# Mutating a minibinder against a cold shock domain protein

The target was a cold shock domain-containing protein from Planctomycetota.

Target sequence: MSNQPVPGDRLNTEGAVKWFDSRKGFGFIVGPNGEDIFVHYSVIQGDGFKALDDGTQVKYEAEFTPKGWRATAVSLSGGATDSSPEVVVRPQHQRTPSR

Starting binder sequence: SKKQKMIETFINAFEQLEDIYEEMKKKKGEAAAEKELKEMFPTLLKRAKKEIKSEEDFNEFKKRFQKRNPKLFKRVFGLQ

The predicted pose of the binder on its target:
Amino acid sequence: MSNQPVPGDRLNTEGAVKWFDSRKGFGFIVGPNGEDIFVHYSVIQGDGFKALDDGTQVKYEAEFTPKGWRATAVSLSGGATDSSPEVVVRPQHQRTPSR
Amino acid sequence: SKKQKMIETFINAFEQLEDIYEEMKKKKGEAAAEKELKEMFPTLLKRAKKEIKSEEDFNEFKKRFQKRNPKLFKRVFGLQ
Repeated sequence: MSNQPVPGDRLNTEGAVKWFDSRKGFGFIVGPNGEDIFVHYSVIQGDGFKALDDGTQVKYEAEFTPKGWRATAVSLSGGATDSSPEVVVRPQHQRTPSR
Repeated sequence: SKKQKMIETFINAFEQLEDIYEEMKKKKGEAAAEKELKEMFPTLLKRAKKEIKSEEDFNEFKKRFQKRNPKLFKRVFGLQ
């Protein structure tokens, strides 16, 4: 039995960027069954859209619409979120002197 | 088929860009929406020309696009 999507179906998973044009603000992720998942920059967390090279792994949510899968939230899989352990103490600069 | 799926994917993509345009028109007005559309449609069309490699398949894409959404087809292909 095939798992055909119906409008309102959702995805919440990871996948690779098929392509994304950061200047024009849209592109696609490869879905779990090879679908193209449409991505507009407005659903990408922060400035993450500038790092969506072909093949980049992302976490995303998407909804199936009559016009196909559309992402509703996208973030980079490596989520290098600055945790806030306790305070921003002496950021001595652990951020590396000069890279 | 693989060709049919590819053609459908691009037509769907143009329709999703139209949805983005309409949302932006409602929120920010037609001038802002038009500015964004000027960037997105040509980019997607360029990708379609790359991926739909044969002239015959591209003509089929255009034919299906025009039948499915003639108003959008005019906006994408353009100059009338």

Every structure and effect described here was predicted, and none was measured.

## Mutant 1

Lys5Met + Glu23Lys + Leu44Gln altered the starting binder. Lys5 had no lasting contact, Glu23 paired with target Arg70, and Leu44 lay against target Trp19 and Phe26. The combination was predicted to be severely detrimental to binding. No reliable complex emerged, perhaps because like charges met at Arg70 and a polar amide faced aromatic rings.

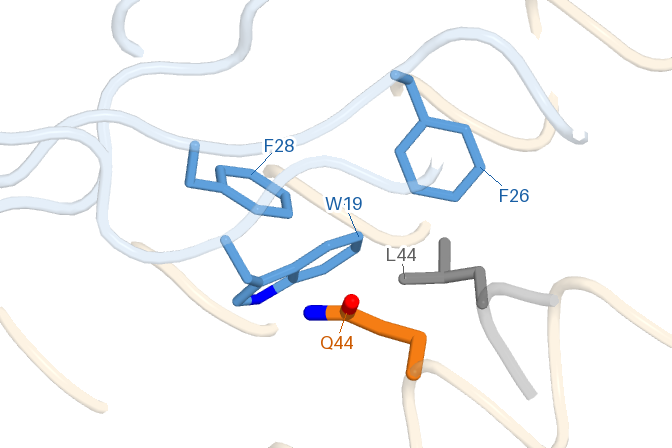
Leu44Gln beside target Trp19, Phe26 and Phe28, with the old side chain gray, the new one orange and target residues blue. Here and below, any dashes link polar atoms that lie close in one sampled model; the text goes by what most predictions agree on, which may be fewer bonds.

## Mutant 2

The binder was changed by Gln16Asn + Ile20Val + Gly78Ala. Gln16 touched target Phe38 and Lys67 and hydrogen-bonded to the Lys67 and Trp69 backbone; Ile20 touched target Phe38 and His40; Gly78 had no partner. No net effect on binding was predicted, so the starting design stayed. Asn16 kept only Phe38 and Val20 kept both neighbors, suggesting that the backbone bonds were dispensable.

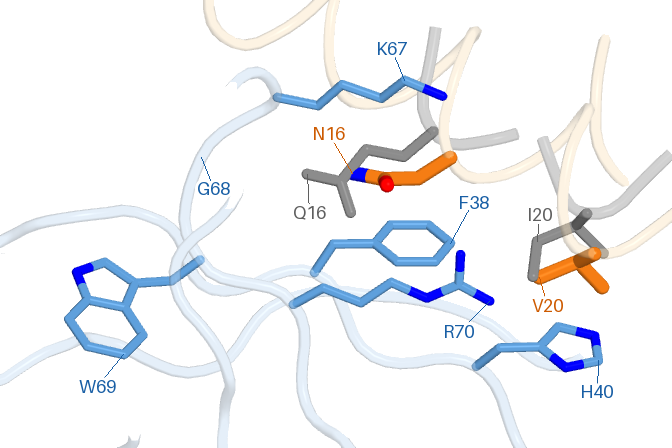
Gln16Asn and Ile20Val near target Phe38, His40, Lys67 and Trp69.

## Mutant 3

Next came Glu15Asp + Leu17Tyr + Glu51Ser. On the target, Glu15 touched Lys67, Leu17 touched Phe26 and Phe38, and Glu51 paired with Lys18. Predicted binding was diminished. Asp15 added a backbone hydrogen bond to Lys67, but the bulkier Tyr17 lost Phe26 and Ser51 lost the salt bridge, either of which could have outweighed it.

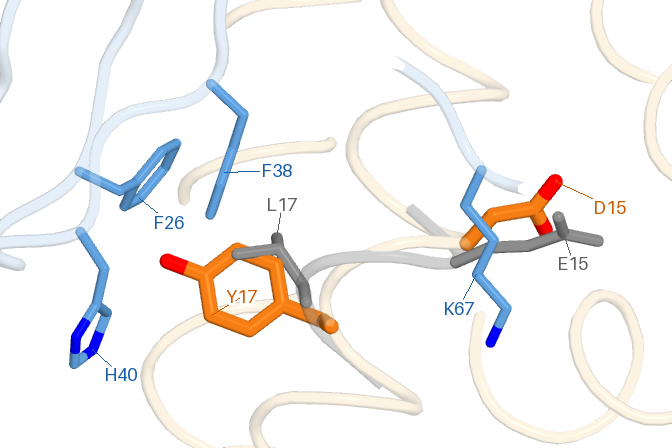
Leu17Tyr and Glu15Asp near target Phe26, Phe38 and Lys67.

## Mutant 4

Lys5Ser + Glu15Phe + Gln16Thr + Arg47Lys replaced the free Lys5, two neighbors of target Lys67, and Arg47, which rested on target Trp19. Relative to the running best, modelled binding fell sharply. No dependable pose was found; β-branched threonine may have suited the first helix poorly.

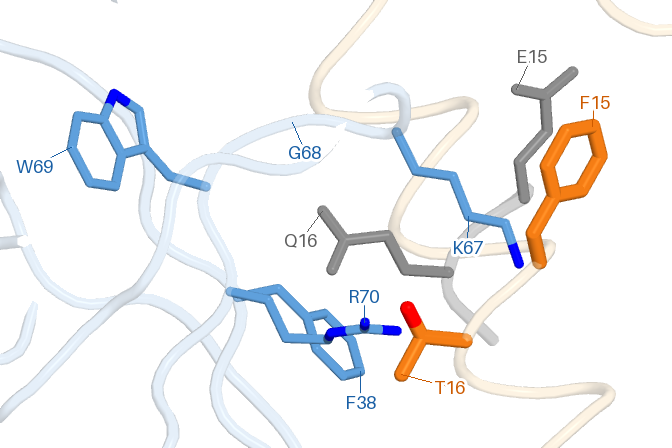
Gln16Thr and Glu15Phe near target Phe38, Lys67 and Trp69.

## Mutant 5

In Thr9Ile + Glu15Lys + Leu17Glu, the original residues touched target Asp36, Lys67 and the Phe26/Phe38 pair, respectively. The set was predicted to harm binding greatly. Its placement was uncertain, plausibly because burying a carboxylate against phenylalanines is costly.

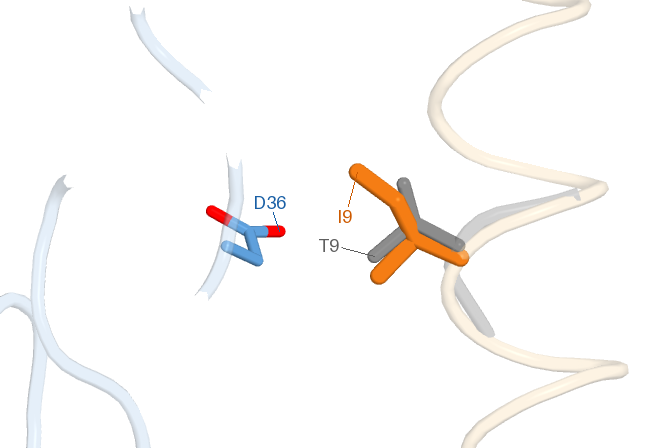
Thr9Ile beside target Asp36, with the mutant overlaid on the earlier design's pose.

## Mutant 6

Ala13Gly + Phe41Met + Thr43Val followed. Ala13 touched target Phe28, Phe41 had no steady partner, and Thr43 met target Asp21, Lys24 and Phe26. The predicted result was enhanced binding, and this mutant became the running best. Gly13 only grazed target Phe28 and Phe38, Met41 made no contact, and Val43 added target Trp19. Exchanging a hydroxyl for a methyl may have suited this aromatic patch, although that mutation was never tested alone.

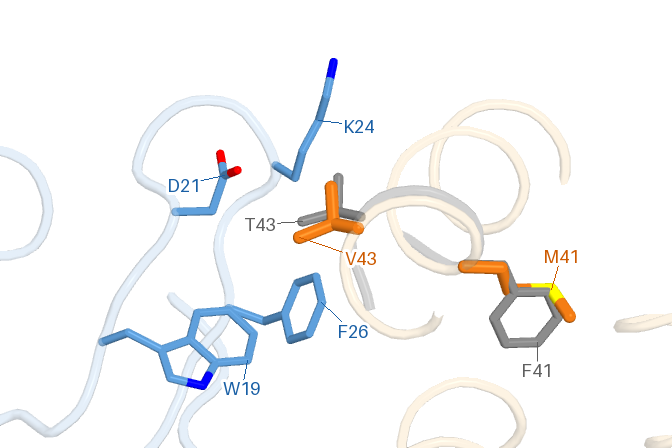
Thr43Val and Phe41Met, with target Trp19, Asp21, Lys24 and Phe26.

## Mutant 7

Gln16Asn + Leu17Ala + Leu44Tyr was then examined. Gln16 touched target Phe38 and Lys67, while the leucines together covered target Trp19, Phe26, Phe28 and Phe38. Computed binding was greatly diminished, with no trustworthy pose. Since mutant 2 had tolerated Asn16, a cavity at position 17 or crowding at 44 seemed likelier causes.

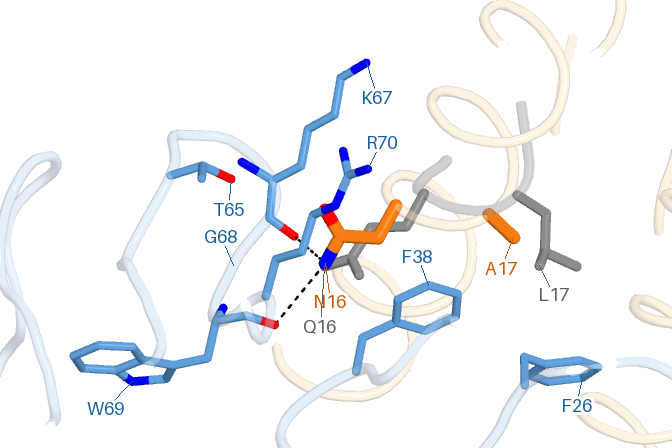
Gln16Asn and Leu17Ala near target Phe26, Phe38 and Lys67.

## Mutant 8

Leu17His + Met40Phe + Arg47Lys changed two residues lying on target Phe26 and one on target Trp19. Per the model, binding dropped far below the running best. The binder found no convincing position; rigid rings may have fitted poorly where aliphatic chains had nestled.

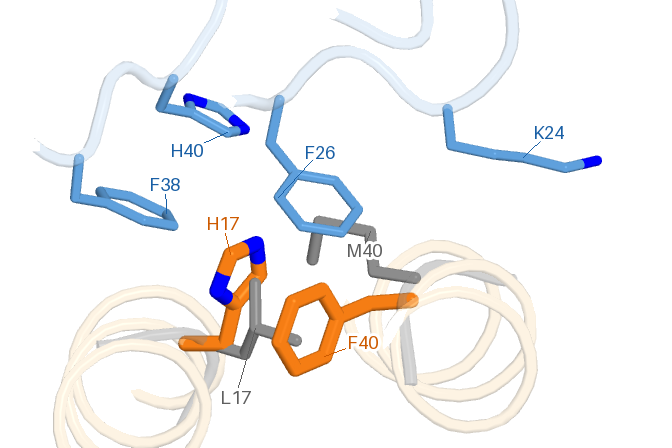
Leu17His and Met40Phe near target Phe26, Phe38 and His40, overlaid on the earlier design's pose.

## Mutant 9

Asn12Gln + Glu36Pro + Glu39Gln + Arg47Ile was applied. Asn12, Glu39 and Arg47 touched target Lys67, Lys24 and Trp19, respectively, and Glu36 hydrogen-bonded to target His40. The set was predicted to be strongly detrimental to binding. Only Pro36 lost its partner. That hardly explained the size of the effect, though proline may also have distorted the second helix.

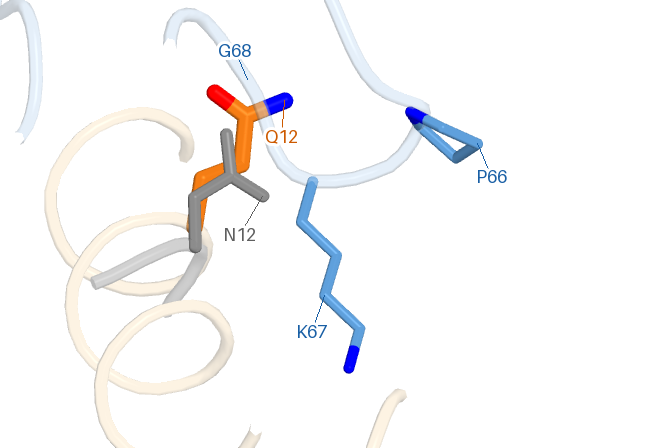
Asn12Gln beside target Pro66, Lys67 and Gly68.

## Mutant 10

The binder received Thr9Val + Asp19Leu + Met40Leu + Glu51Lys. Thr9 touched target Asp36 and Met40 target Phe26, while Asp19 and Glu51 formed salt bridges with target Lys67 and Lys18. Severe impairment of binding was predicted. No credible complex formed, possibly because one ion pair was erased and the other turned repulsive.

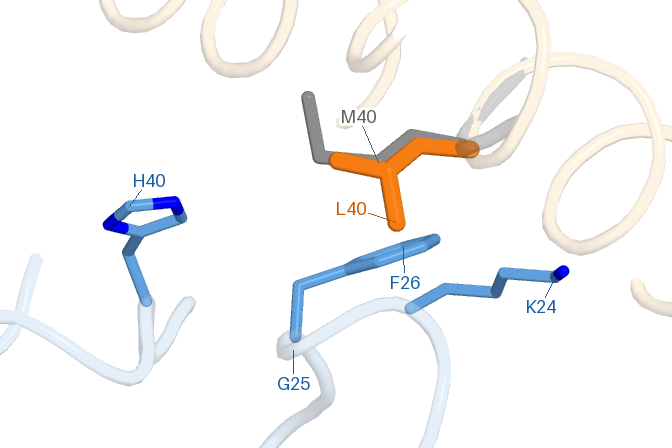
Met40Leu near target Lys24, Phe26 and His40, overlaid on the earlier design's pose.

## Mutant 11

Gly13Ser + Glu36Asp + Met40Arg altered residues that brushed target Phe28 and Phe38, bonded to target His40, and lay on target Phe26, respectively. Predicted binding was much diminished. Ser13 met Phe28, Asp36 lost His40, and Arg40 kept Phe26 while hydrogen-bonding to His40 and the target Lys24 backbone. Those bonds may not have repaid the cost of placing polar groups against aromatic rings.

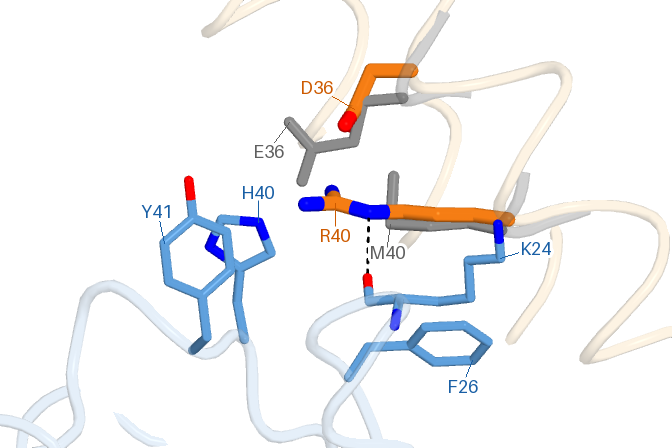
Met40Arg and Glu36Asp near target Lys24, Phe26 and His40.

## Mutant 12

Gln16Asn + Pro42Leu + Arg47Gln came next. Gln16 met target Phe38, Lys67 and Trp69, Pro42 had no partner, and Arg47 rested on target Trp19. Modelled binding moved upward, making this the running best. Asn16 kept Phe38 and hydrogen-bonded to the Lys67 backbone and target Arg70, while Gln47 kept Trp19. Binder Glu36 switched from target His40 to a salt bridge with target Lys24, which Val43 left. Leu42 touched no target residue, but removing proline may have steadied the second helix.

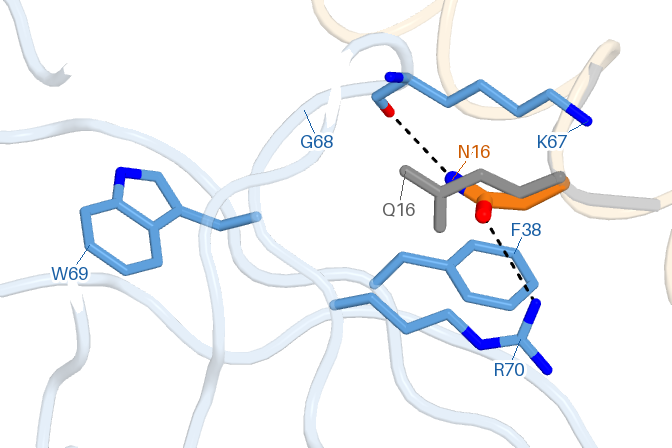
Gln16Asn among target Phe38, Lys67, Trp69 and Arg70.

## Mutant 13

Met6Leu + Glu8Met + Lys26Pro + Glu56Lys changed four residues without steady target contacts. The combination was predicted to benefit binding and became the running best. Leu6 just reached target Lys18, the other three remained uninvolved, and binder Val43 lost target Trp19. The contacts did not explain the gain.

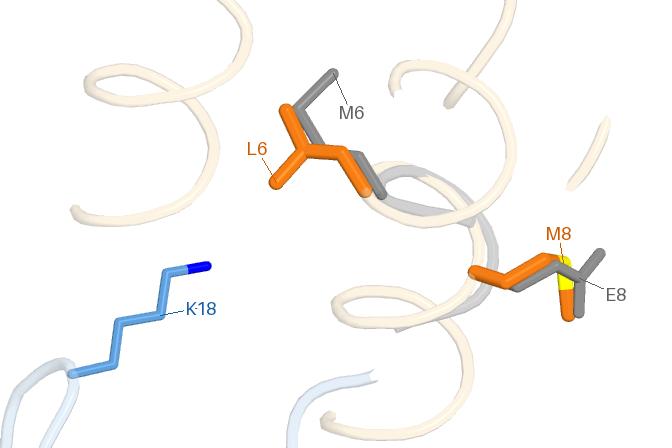
Met6Leu and Glu8Met, with target Lys18.

## Mutant 14

The binder was changed by Glu23Ser + Glu36Ser + Gln47His. The glutamates paired with target Arg70 and Lys24, and Gln47 touched target Trp19. Essentially no net effect on binding was predicted, and the running best stood. His47 kept Trp19 while both salt bridges vanished, suggesting that those pairs contributed little.

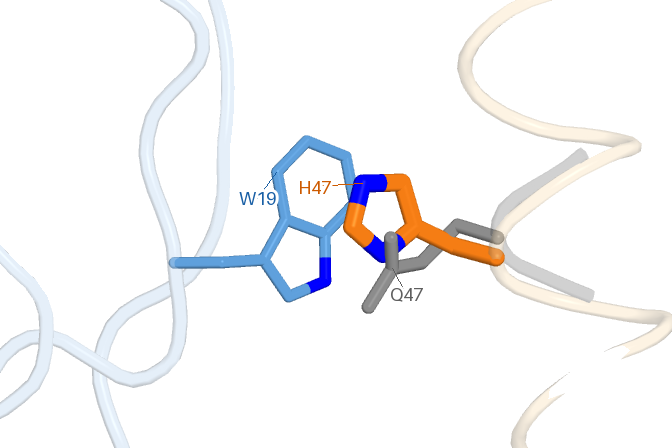
Gln47His beside target Trp19.

## Mutant 15

Glu15Leu + Ile20Glu + Glu36Phe was examined. On the target, Glu15 touched Lys67, Ile20 touched Phe38 and His40, and Glu36 paired with Lys24. Predicted binding was about unchanged, so the mutations were not kept. Leu15 and Phe36 lay against the lysines. Glu20 left Phe38, hydrogen-bonded to His40 and took over the target Arg70 salt bridge from binder Glu23, while binder Val43 regained target Trp19. Gains and losses apparently balanced.

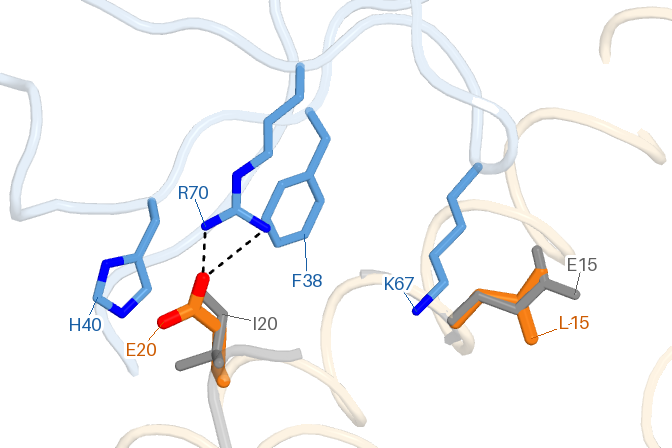
Ile20Glu and Glu15Leu near target Phe38, His40, Lys67 and Arg70.

## Mutant 16

In Leu17Ser + Met40Phe + Arg68Glu, Leu17 had touched target Phe26 and Phe38, Met40 target Lys24 and Phe26, and Arg68 had hydrogen-bonded to the target Pro66 backbone. Per the model, binding moved steeply downward. Ser17 and Glu68 lost their partners. Phe40 lay on both phenylalanines, but probably could not replace the leucine's packing.

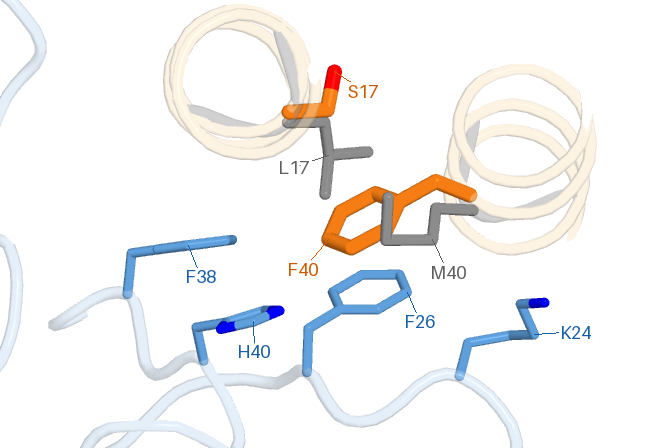
Met40Phe and Leu17Ser near target Lys24, Phe26 and Phe38.

## Mutant 17

Thr9Ile + Asp19Arg + Glu23Ile replaced a neighbor of target Phe28 and Asp36 and the acidic partners of target Lys67 and Arg70. The set was predicted to be highly detrimental to binding, and no reliable pose remained. As mutant 14 had tolerated losing Glu23, repulsion between Arg19 and Lys67, or a poor fit at position 9, seemed likelier causes.

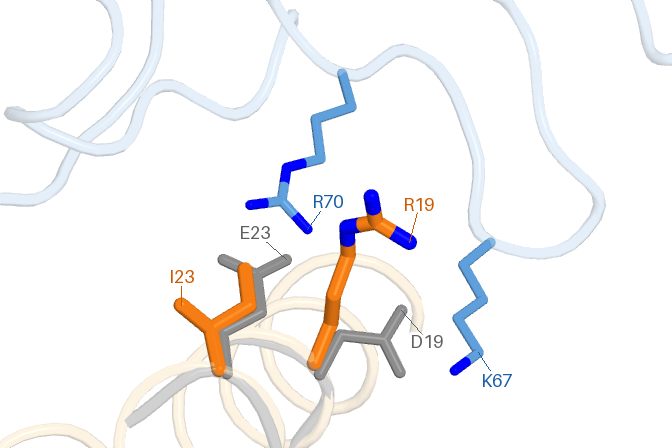
Asp19Arg and Glu23Ile near target Lys67 and Arg70, overlaid on the earlier design's pose.

## What the predictions favored

The best design was mutant 13, which also carried the mutations of mutants 6 and 12. It was predicted, with a confidently modelled interface, to bind far better than the start.

Final binder sequence: SKKQKLIMTFINGFENLEDIYEEMKPKKGEAAAEKELKEMMLVLLKQAKKEIKSEKDFNEFKKRFQKRNPKLFKRVFGLQ

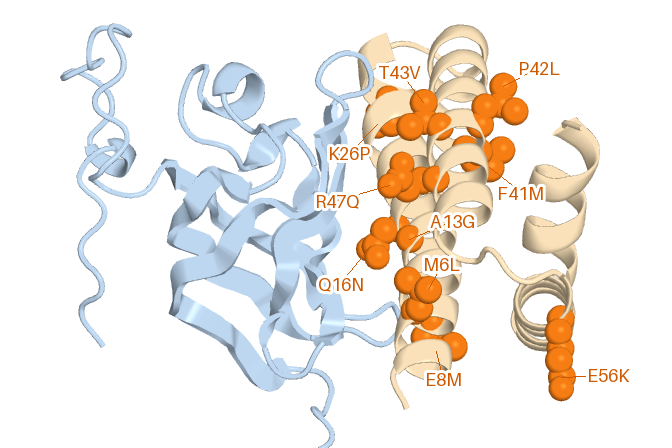
The final complex, with the target pale blue, the binder pale orange and side chains differing from the start as orange spheres.

The predictions favored aliphatic side chains over the target's aromatic Trp19, Phe26, Phe28 and Phe38, supplied by binder Leu17, Met40, Val43 and Leu44. Every mutant that changed position 17, 40 or 44 fared worse, though always with accompanying mutations. Binder position 47 accommodated glutamine or histidine on Trp19, and asparagine at 16 fitted between target Phe38 and the Lys67 backbone.

Around that core, the predictions favored keeping binder Thr9 by target Asp36, and acidic residues at binder positions 19 and 51 opposite target Lys67 and Lys18. Binder positions 15, 20, 23 and 36 were more accommodating. The changes to avoid appeared to be polar, undersized or ring-bearing replacements for the core leucines and methionine, positive charges facing the target's basic residues, and proline within the second helix.